The target is a type II toxin-antitoxin system RelE/ParE family toxin from Oenococcus oeni.

Target sequence: MLNFIFPASFNKKWRSLDLNDSDKEDLKYLIANYVKNVPLNDKGQKFPGDVIRKTAGAIKYRYAPSNTNQGKSGSYRIIYFIYSEDGQNVYFLDIYPKNVKENLTDEEENKIKVFIKKFKKELRKRRK

Starting nanobody, numbered sequentially along the chain: EVQLVESGGGLVQAGGSLRLSCVASGITIDKNLLAWYRQPPGNERDWVATIWEDYISYADSVKGRFTVSRDNAKNTLYLQMNSLEPEDTATYYCWDRVRKIWGQGTLVTVSS

The two are predicted to dock like this:
């Protein structure tokens, strides 16, 4: 079972882009549906999007809301990562419009890497 | 053909209860994202609730009063509405994410 974690910083960006709770349900559905419908291959379970090198496992996902807000559907990039604790957890890190940037900067990638490594280290301590 | 048909609307007094149905044909609903929306007279459609698999979410204005459920054997989505208020007066629609289709709607009128 997938758990979805929306931190406060992500929620603030989400709302600033005029995305609401129905859009969050849509996002969760799209990720879960991909995971269930993409067959396991010789490398195991896949999650949607592309792994960002040098971030310790962050994934960049192209998100297009299903919202019917008068054709104002945008295209967004969502940064998230996966960790295991009582199932698989989808942790959302960032969202930005497609037209704001093509790729993360080296500084942004390094900040994500530091965060994910620290997060997973603290998670292992709690498990013990 | 894929079709959604709402029913169960009507006139009800404030504080009363009503259960809406949305019967789906041409699709199975057990894996789909389905939602209830409502359109008050003279206003735009507002999101009410969403259900997919075991995930259910509600708009703040209806939390604690409305409950979404489904019956996969009948391919039917339900909206149980309790403690109805006059501002709940609207045409209620169900919506399917996979086909991006709407039902025809069912009118709920709540009198004070």
């Amino acid at each position: 079972m997938l758990n979805f974690i929306f931190p406060a910083s992500f929620n603030k960006k989400w709302r600033s882009l005029d995305l609401n709770d129905s859009d969050k349900e849509d996002l969760k559905y799209l990720i879960a549906n991909y995971v269930k419908n993409v067959p396991l291959n010789d490398k195991g379970q896949k999650f949607p999007g592309d792994v960002i090198r040098k971030t310790a496992g962050a994934i960049k996902y192209r998100y297009a809301p299903s919202n019917t807000n008068q054709g104002k559907s945008g295209s967004y990039r969502i940064i998230y990562f996966i960790y295991s604790e009582d199932g698989q957890n989808v942790y959302f890190l960032d969202i930005y419009p497609k037209n704001v940037k093509e790729n993360l900067t080296d500084e942004e990638e390094n900040k994500i890497k530091v965060f994910i490594k620290k997060f997973k280290k603290e998670l292992r301590k709690r498990r013990k | 053909e894929v079709q959604l048909v709402e029913s169960g609307g009507g006139l009800v007094q404030a504080g009363g209860s009503l259960r809406l149905s949305c019967v789906a044909s041409g699709i199975t609903i057990d894996k789909n994202l389905l939602a209830w929306y409502r359109q008050p007279p003279g206003n735009e459609r507002d999101w009410v609730a969403t259900i997919w698999e075991d995930y259910i979410s509600y708009a703040d204005s209806v939390k604690g009063r409305f409950t979404v459920s489904r019956d996969n054997a009948k391919n039917t989505l339900y909206l149980q509405m309790n403690s109805l208020e006059p501002e709940d007066t609207a045409t209620y629609y169900c919506w399917d994410r996979v086909r991006k289709i709407w039902g025809q709607g069912t009118l709920v009128t709540v009198s004070s």

Nothing here is measured: every structure and every effect on binding is a model's prediction.

## Variant 1: R97H

Introduced into this binder, R97H is a predicted setback for binding. R97, in CDR3, forms a salt bridge with the target's D26 and rests against its Y29 and S66. With histidine, the model cannot place the binder reliably. Being shorter and mostly uncharged, histidine probably cannot keep that bridge.

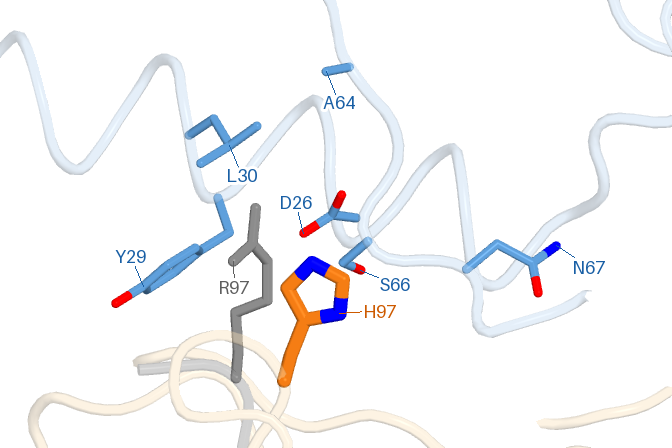
R97H laid onto the earlier pose, with the old side chain gray, the new one orange, and target residues including D26, Y29 and S66 blue. The close-ups each come from a single predicted structure, whose polar contacts are dashed; the text counts only contacts that most of the models share.

## Variant 2: W52Y

W52Y, compared with the starting design, is predicted to reduce affinity. In CDR2, W52 lies across the target's helical K28, Y29 and A32 and hydrogen-bonds to its E25. Tyrosine gives no dependable pose, so we can only infer that its smaller ring covers this patch less well.

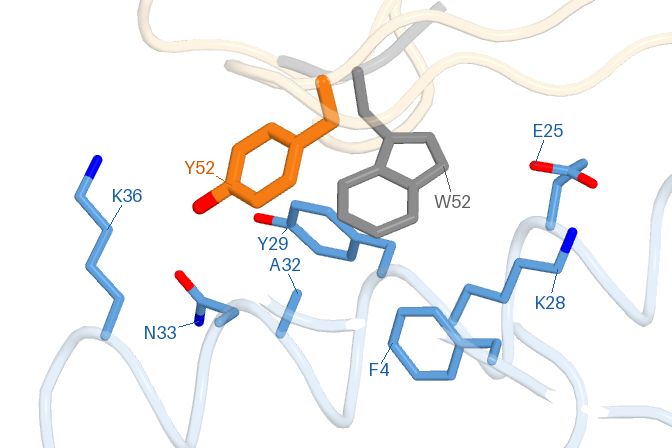
W52Y beside target residues including E25, K28, Y29 and A32.

## Variant 3: V98D

V98D in the binder: likely a better binder than our starting point, by prediction. The CDR3 valine only grazes the target's Y29, whereas aspartate sits against it and makes a hydrogen bond. That polar contact seems to outweigh the loss of packing between binder R97 and target D26. We carry V98D forward in our working design, the best so far.

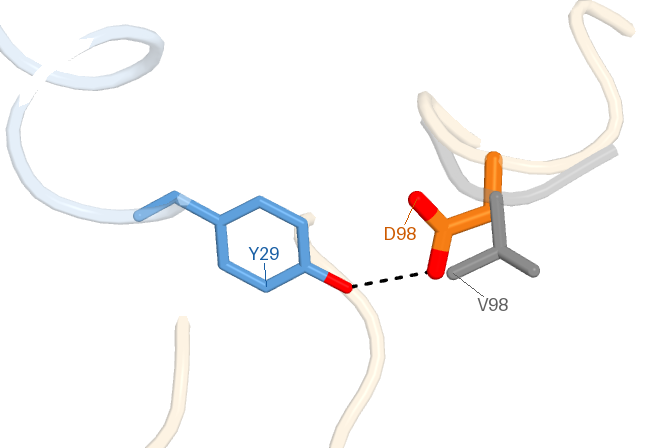
V98D next to the target's Y29.

## Variant 4: W52I and Y55M

The W52I and Y55M variant is expected to bind much worse than the working design. Two CDR2 rings go at once: W52 from the target helix, and Y55, which contacts target F4 and hydrogen-bonds to the backbone of target L2. No convincing complex emerges. Neither new side chain can donate a hydrogen bond, but we cannot divide the blame.

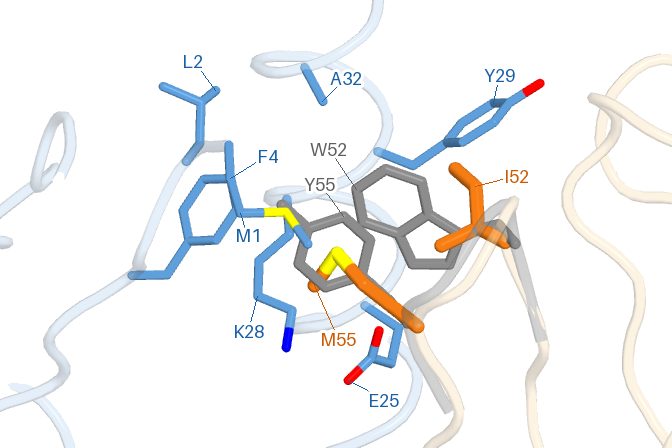
W52I and Y55M laid onto the earlier pose, near target L2, F4, E25 and Y29.

## Variant 5: T50Y

In the model, T50Y is a neutral change for binding. T50, in CDR2, touches the target's E25, and tyrosine extends that contact to its S22 and D26. Meanwhile, binder W52 loses its contact with target K28, so gain and loss may cancel. We keep threonine.

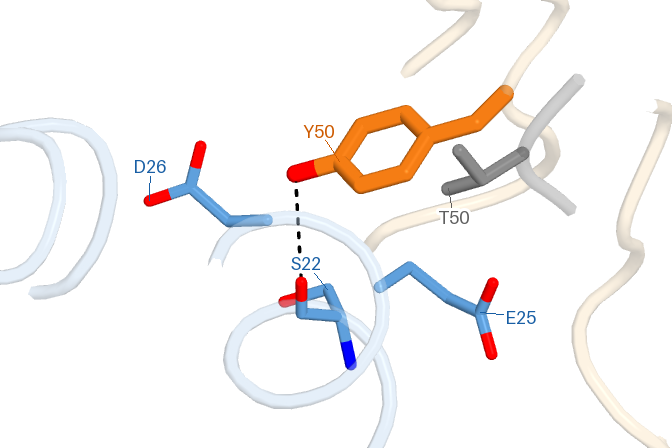
T50Y with the target's S22, E25 and D26.

## Variant 6: N32V and T50N

Together, N32V and T50N are predicted to lower affinity relative to the working design. N32, in CDR1, only brushes target Y29, while T50 sits against target E25. The variant's pose is uncertain. That closer contact makes position 50 a natural suspect, although neither swap is tested alone.

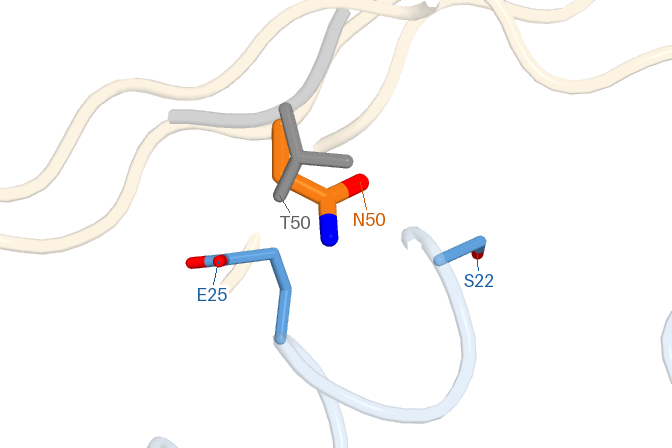
T50N near the target's S22 and E25.

## Variant 7: L33A and Y55F

L33A with Y55F: a much poorer binder than the working design, the model suggests. Alanine trims the CDR1 leucine that leans on target Y29, and phenylalanine lacks the hydroxyl that Y55 can offer to the backbone of target L2. Either loss could explain why the binder finds no clear placement.

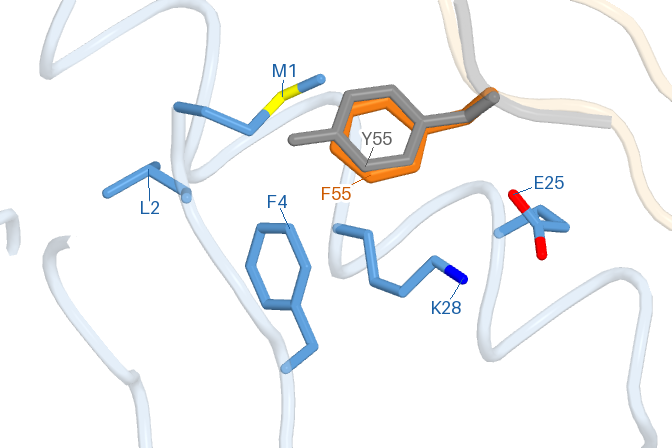
Y55F laid onto the earlier pose, near target M1, L2 and F4.

## Variant 8: L33K and R97Y

The variant carrying L33K and R97Y is predicted to bind far worse. Both original residues touch the target's Y29, and R97 also pairs with its D26. We have no trustworthy new pose, but losing that charge pair while putting a charge in place of leucine could be costly.

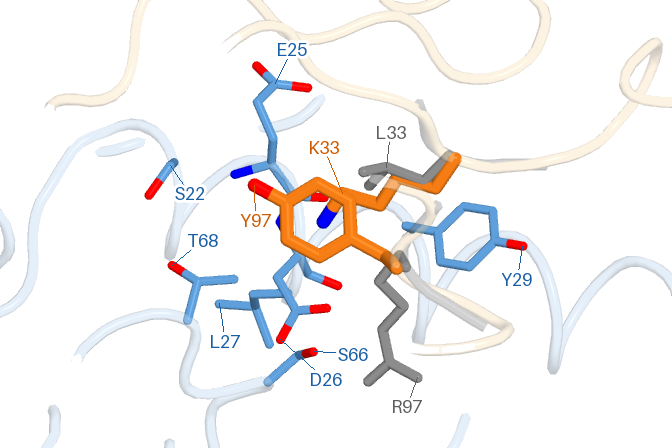
L33K and R97Y laid onto the earlier pose, with target E25, D26 and Y29.

## Variant 9: T50G

Introduced alone, T50G is a large setback for predicted binding. Glycine removes the side chain that meets target E25, and the modelled complex becomes unreliable. The cause may be that missing contact, or extra backbone flexibility near binder W52.

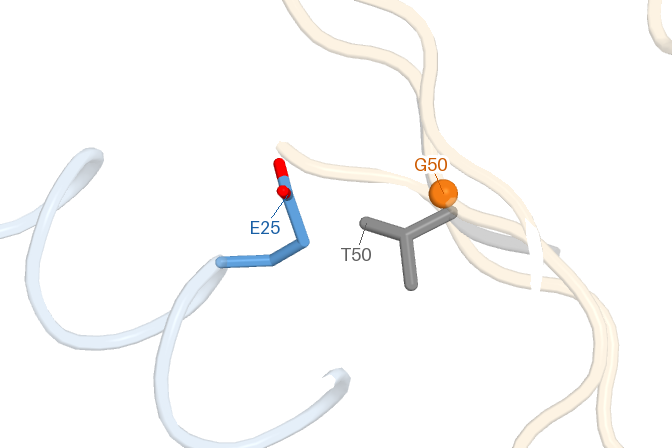
T50G beside the target's E25.

## Variant 10: L33I and K100Y

L33I and K100Y, compared with the working design, are predicted to reduce affinity sharply. L33 rests on target Y29, while K100, in CDR3, hardly reaches target S66. Isoleucine branches closer to the backbone, and tyrosine trades a charge for a ring. Without a settled pose, the contacts cannot tell us which matters.

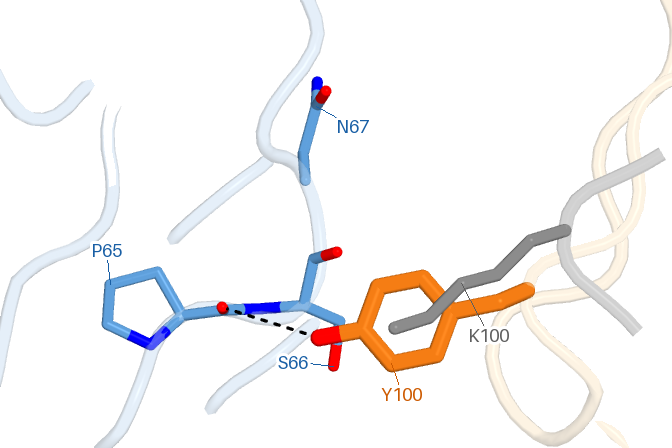
K100Y near the target's P65, S66 and N67.

## Variant 11: R97S

R97S in the binder: likely far poorer than the working design, as computed. Serine has neither the charge to pair with target D26 nor arginine's reach toward target Y29, and no reliable pose results. Alongside histidine, this suggests that the position favors a long, positive side chain.

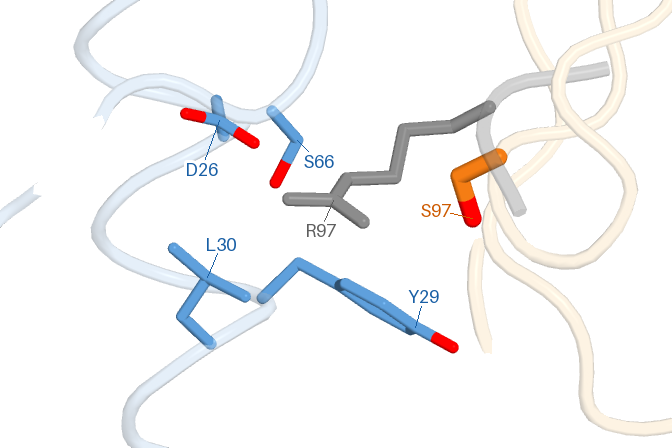
R97S with the target's D26, Y29, L30 and S66.

## Variant 12: R99S

The R99S variant probably binds better, according to the model. Neither arginine nor serine makes a lasting target contact at this CDR3 position, so the contacts do not explain the gain. R99S joins V98D in the working design.

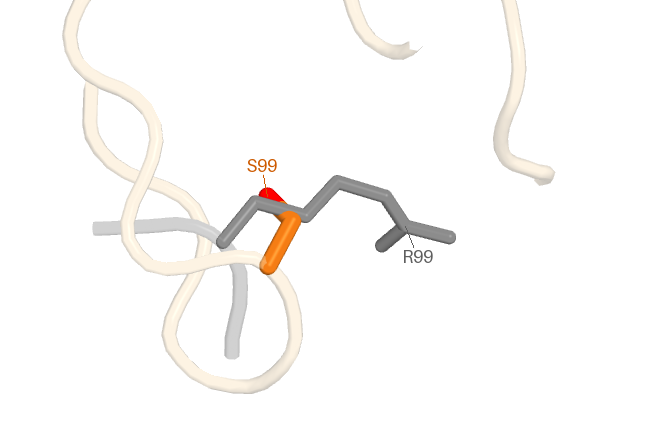
R99S, with no target residue close enough to be drawn.

## Variant 13: T50Y

Introduced into this updated binder, T50Y is a major predicted setback. Threonine still meets target E25, but tyrosine now leaves the binder without a credible placement. The same swap is neutral before R99S, so its effect appears to depend on the surrounding sequence, in a way the contacts do not reveal.

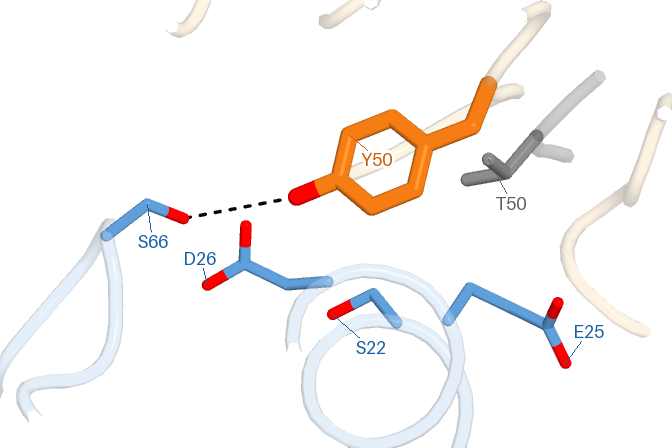
T50Y among the target's S22, E25, D26 and S66.

## Variant 14: T50L and S57T

T50L and S57T are predicted to weaken affinity greatly against the working design's level. Both original CDR2 residues touch target E25, and the variant's pose is unresolved. Each swap adds nonpolar bulk near a carboxylate, plausibly a poor match, though we cannot separate their effects.

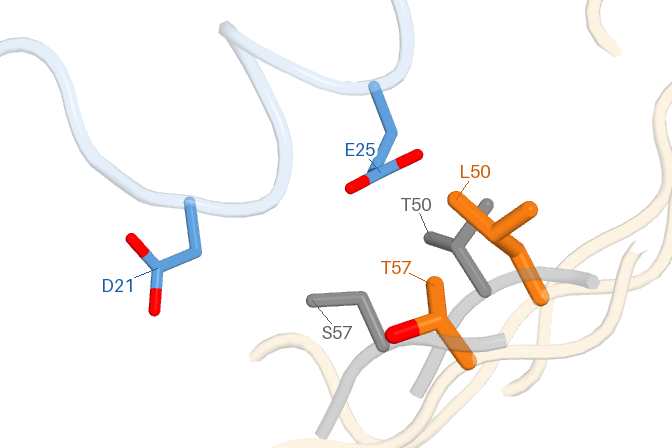
T50L and S57T near the target's D21 and E25.

## Variant 15: L33G and S57N

L33G with S57N: a better predicted binder than the working design. Where leucine leans on target Y29, glycine hydrogen-bonds to it through the backbone. N57 keeps serine's contact with target E25 and adds a hydrogen bond, a natural role for an amide.

The rest of the interface adjusts too. The binder's framework Y37 moves its hydrogen bond from target T68 to S22, and binder W47 and E53 gain packing against target E25 and K36, respectively. Binder W52 loses its bond to target E25 and its contact with A32. The gain may reflect this overall reseating, and we carry both swaps forward.

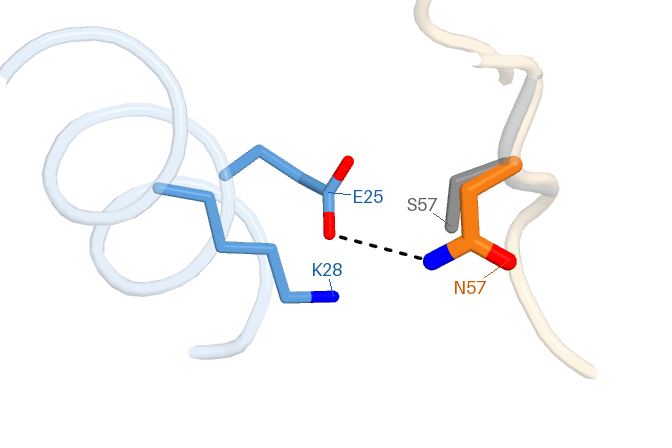
S57N with target E25 and K28, the old binder laid onto the new pose.

## Variant 16: T50I and Y55R

The T50I and Y55R variant is expected to bind far worse. By now, Y55 hydrogen-bonds to the target's E25 and K28, and T50 still touches that E25. The model finds no firm arrangement for the variant. Isoleucine removes a hydroxyl near the glutamate, and arginine may be repelled by the lysine, so either could contribute.

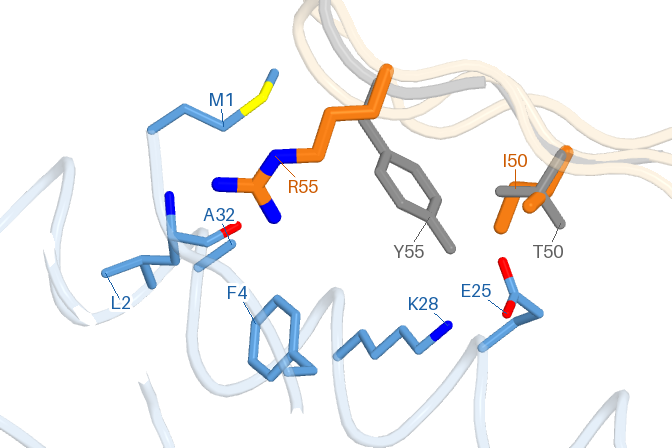
T50I and Y55R laid onto the earlier pose, near target F4, E25 and K28.

## Variant 17: N32H and E53D

Introduced together, N32H and E53D are a predicted improvement for binding. Histidine, like asparagine, only skims target Y29. In CDR2, the shorter D53 keeps the salt bridge to target K36 without glutamate's packing, and binder T50 and N57 lose their packing against target E25. These contacts offer no clear reason for the gain. Both swaps stay.

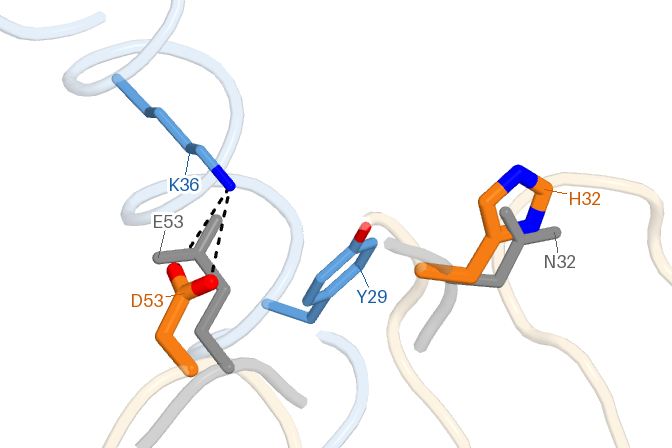
N32H and E53D with the target's Y29 and K36.

## What this target wants

The best design overall carries N32H, L33G, E53D, S57N, V98D and R99S. It is predicted to bind far better than the start, with moderate confidence in the modelled interface.

Final sequence: EVQLVESGGGLVQAGGSLRLSCVASGITIDKHGLAWYRQPPGNERDWVATIWDDYINYADSVKGRFTVSRDNAKNTLYLQMNSLEPEDTATYYCWDRDSKIWGQGTLVTVSS

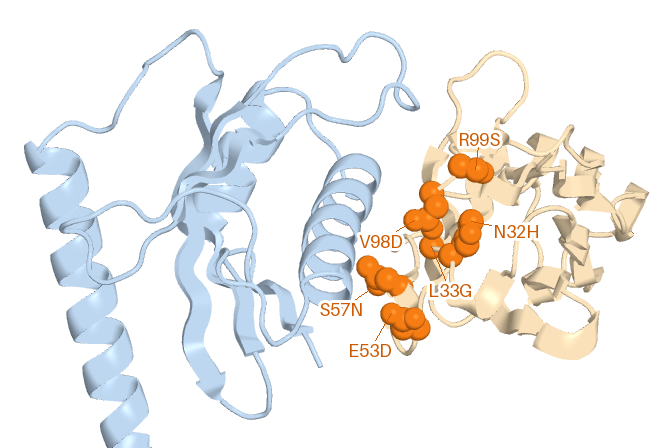
The whole final complex, with the target pale blue, the binder pale orange, and side chains that differ from the start as orange spheres.

The predictions favor a binder that covers the target's helical face from D21 to K36 with aromatic rings. Binder W47 lies against target D21, S22 and E25, binder W52 covers target K28, Y29 and A32, and binder Y37 hydrogen-bonds to target S22.

Around target E25, they favor hydrogen-bond donors: binder T50, N57 and Y55, the last also reaching target K28. Target K36 pairs with an acidic residue at binder position 53. Target Y29 takes hydrogen bonds from binder D98 and the backbone of G33. Arginine remains preferred at binder position 97, although it ends up against target E25 and Y29 without its earlier salt bridge, so its reach may matter as much as its charge.

The predictions argue against replacing binder R97 or W52, and against changing T50, where no variant brings a gain. Replacing Y55 also looks risky, though that evidence comes only from paired swaps. And a swap that the model tolerates in one design needs checking again in the next.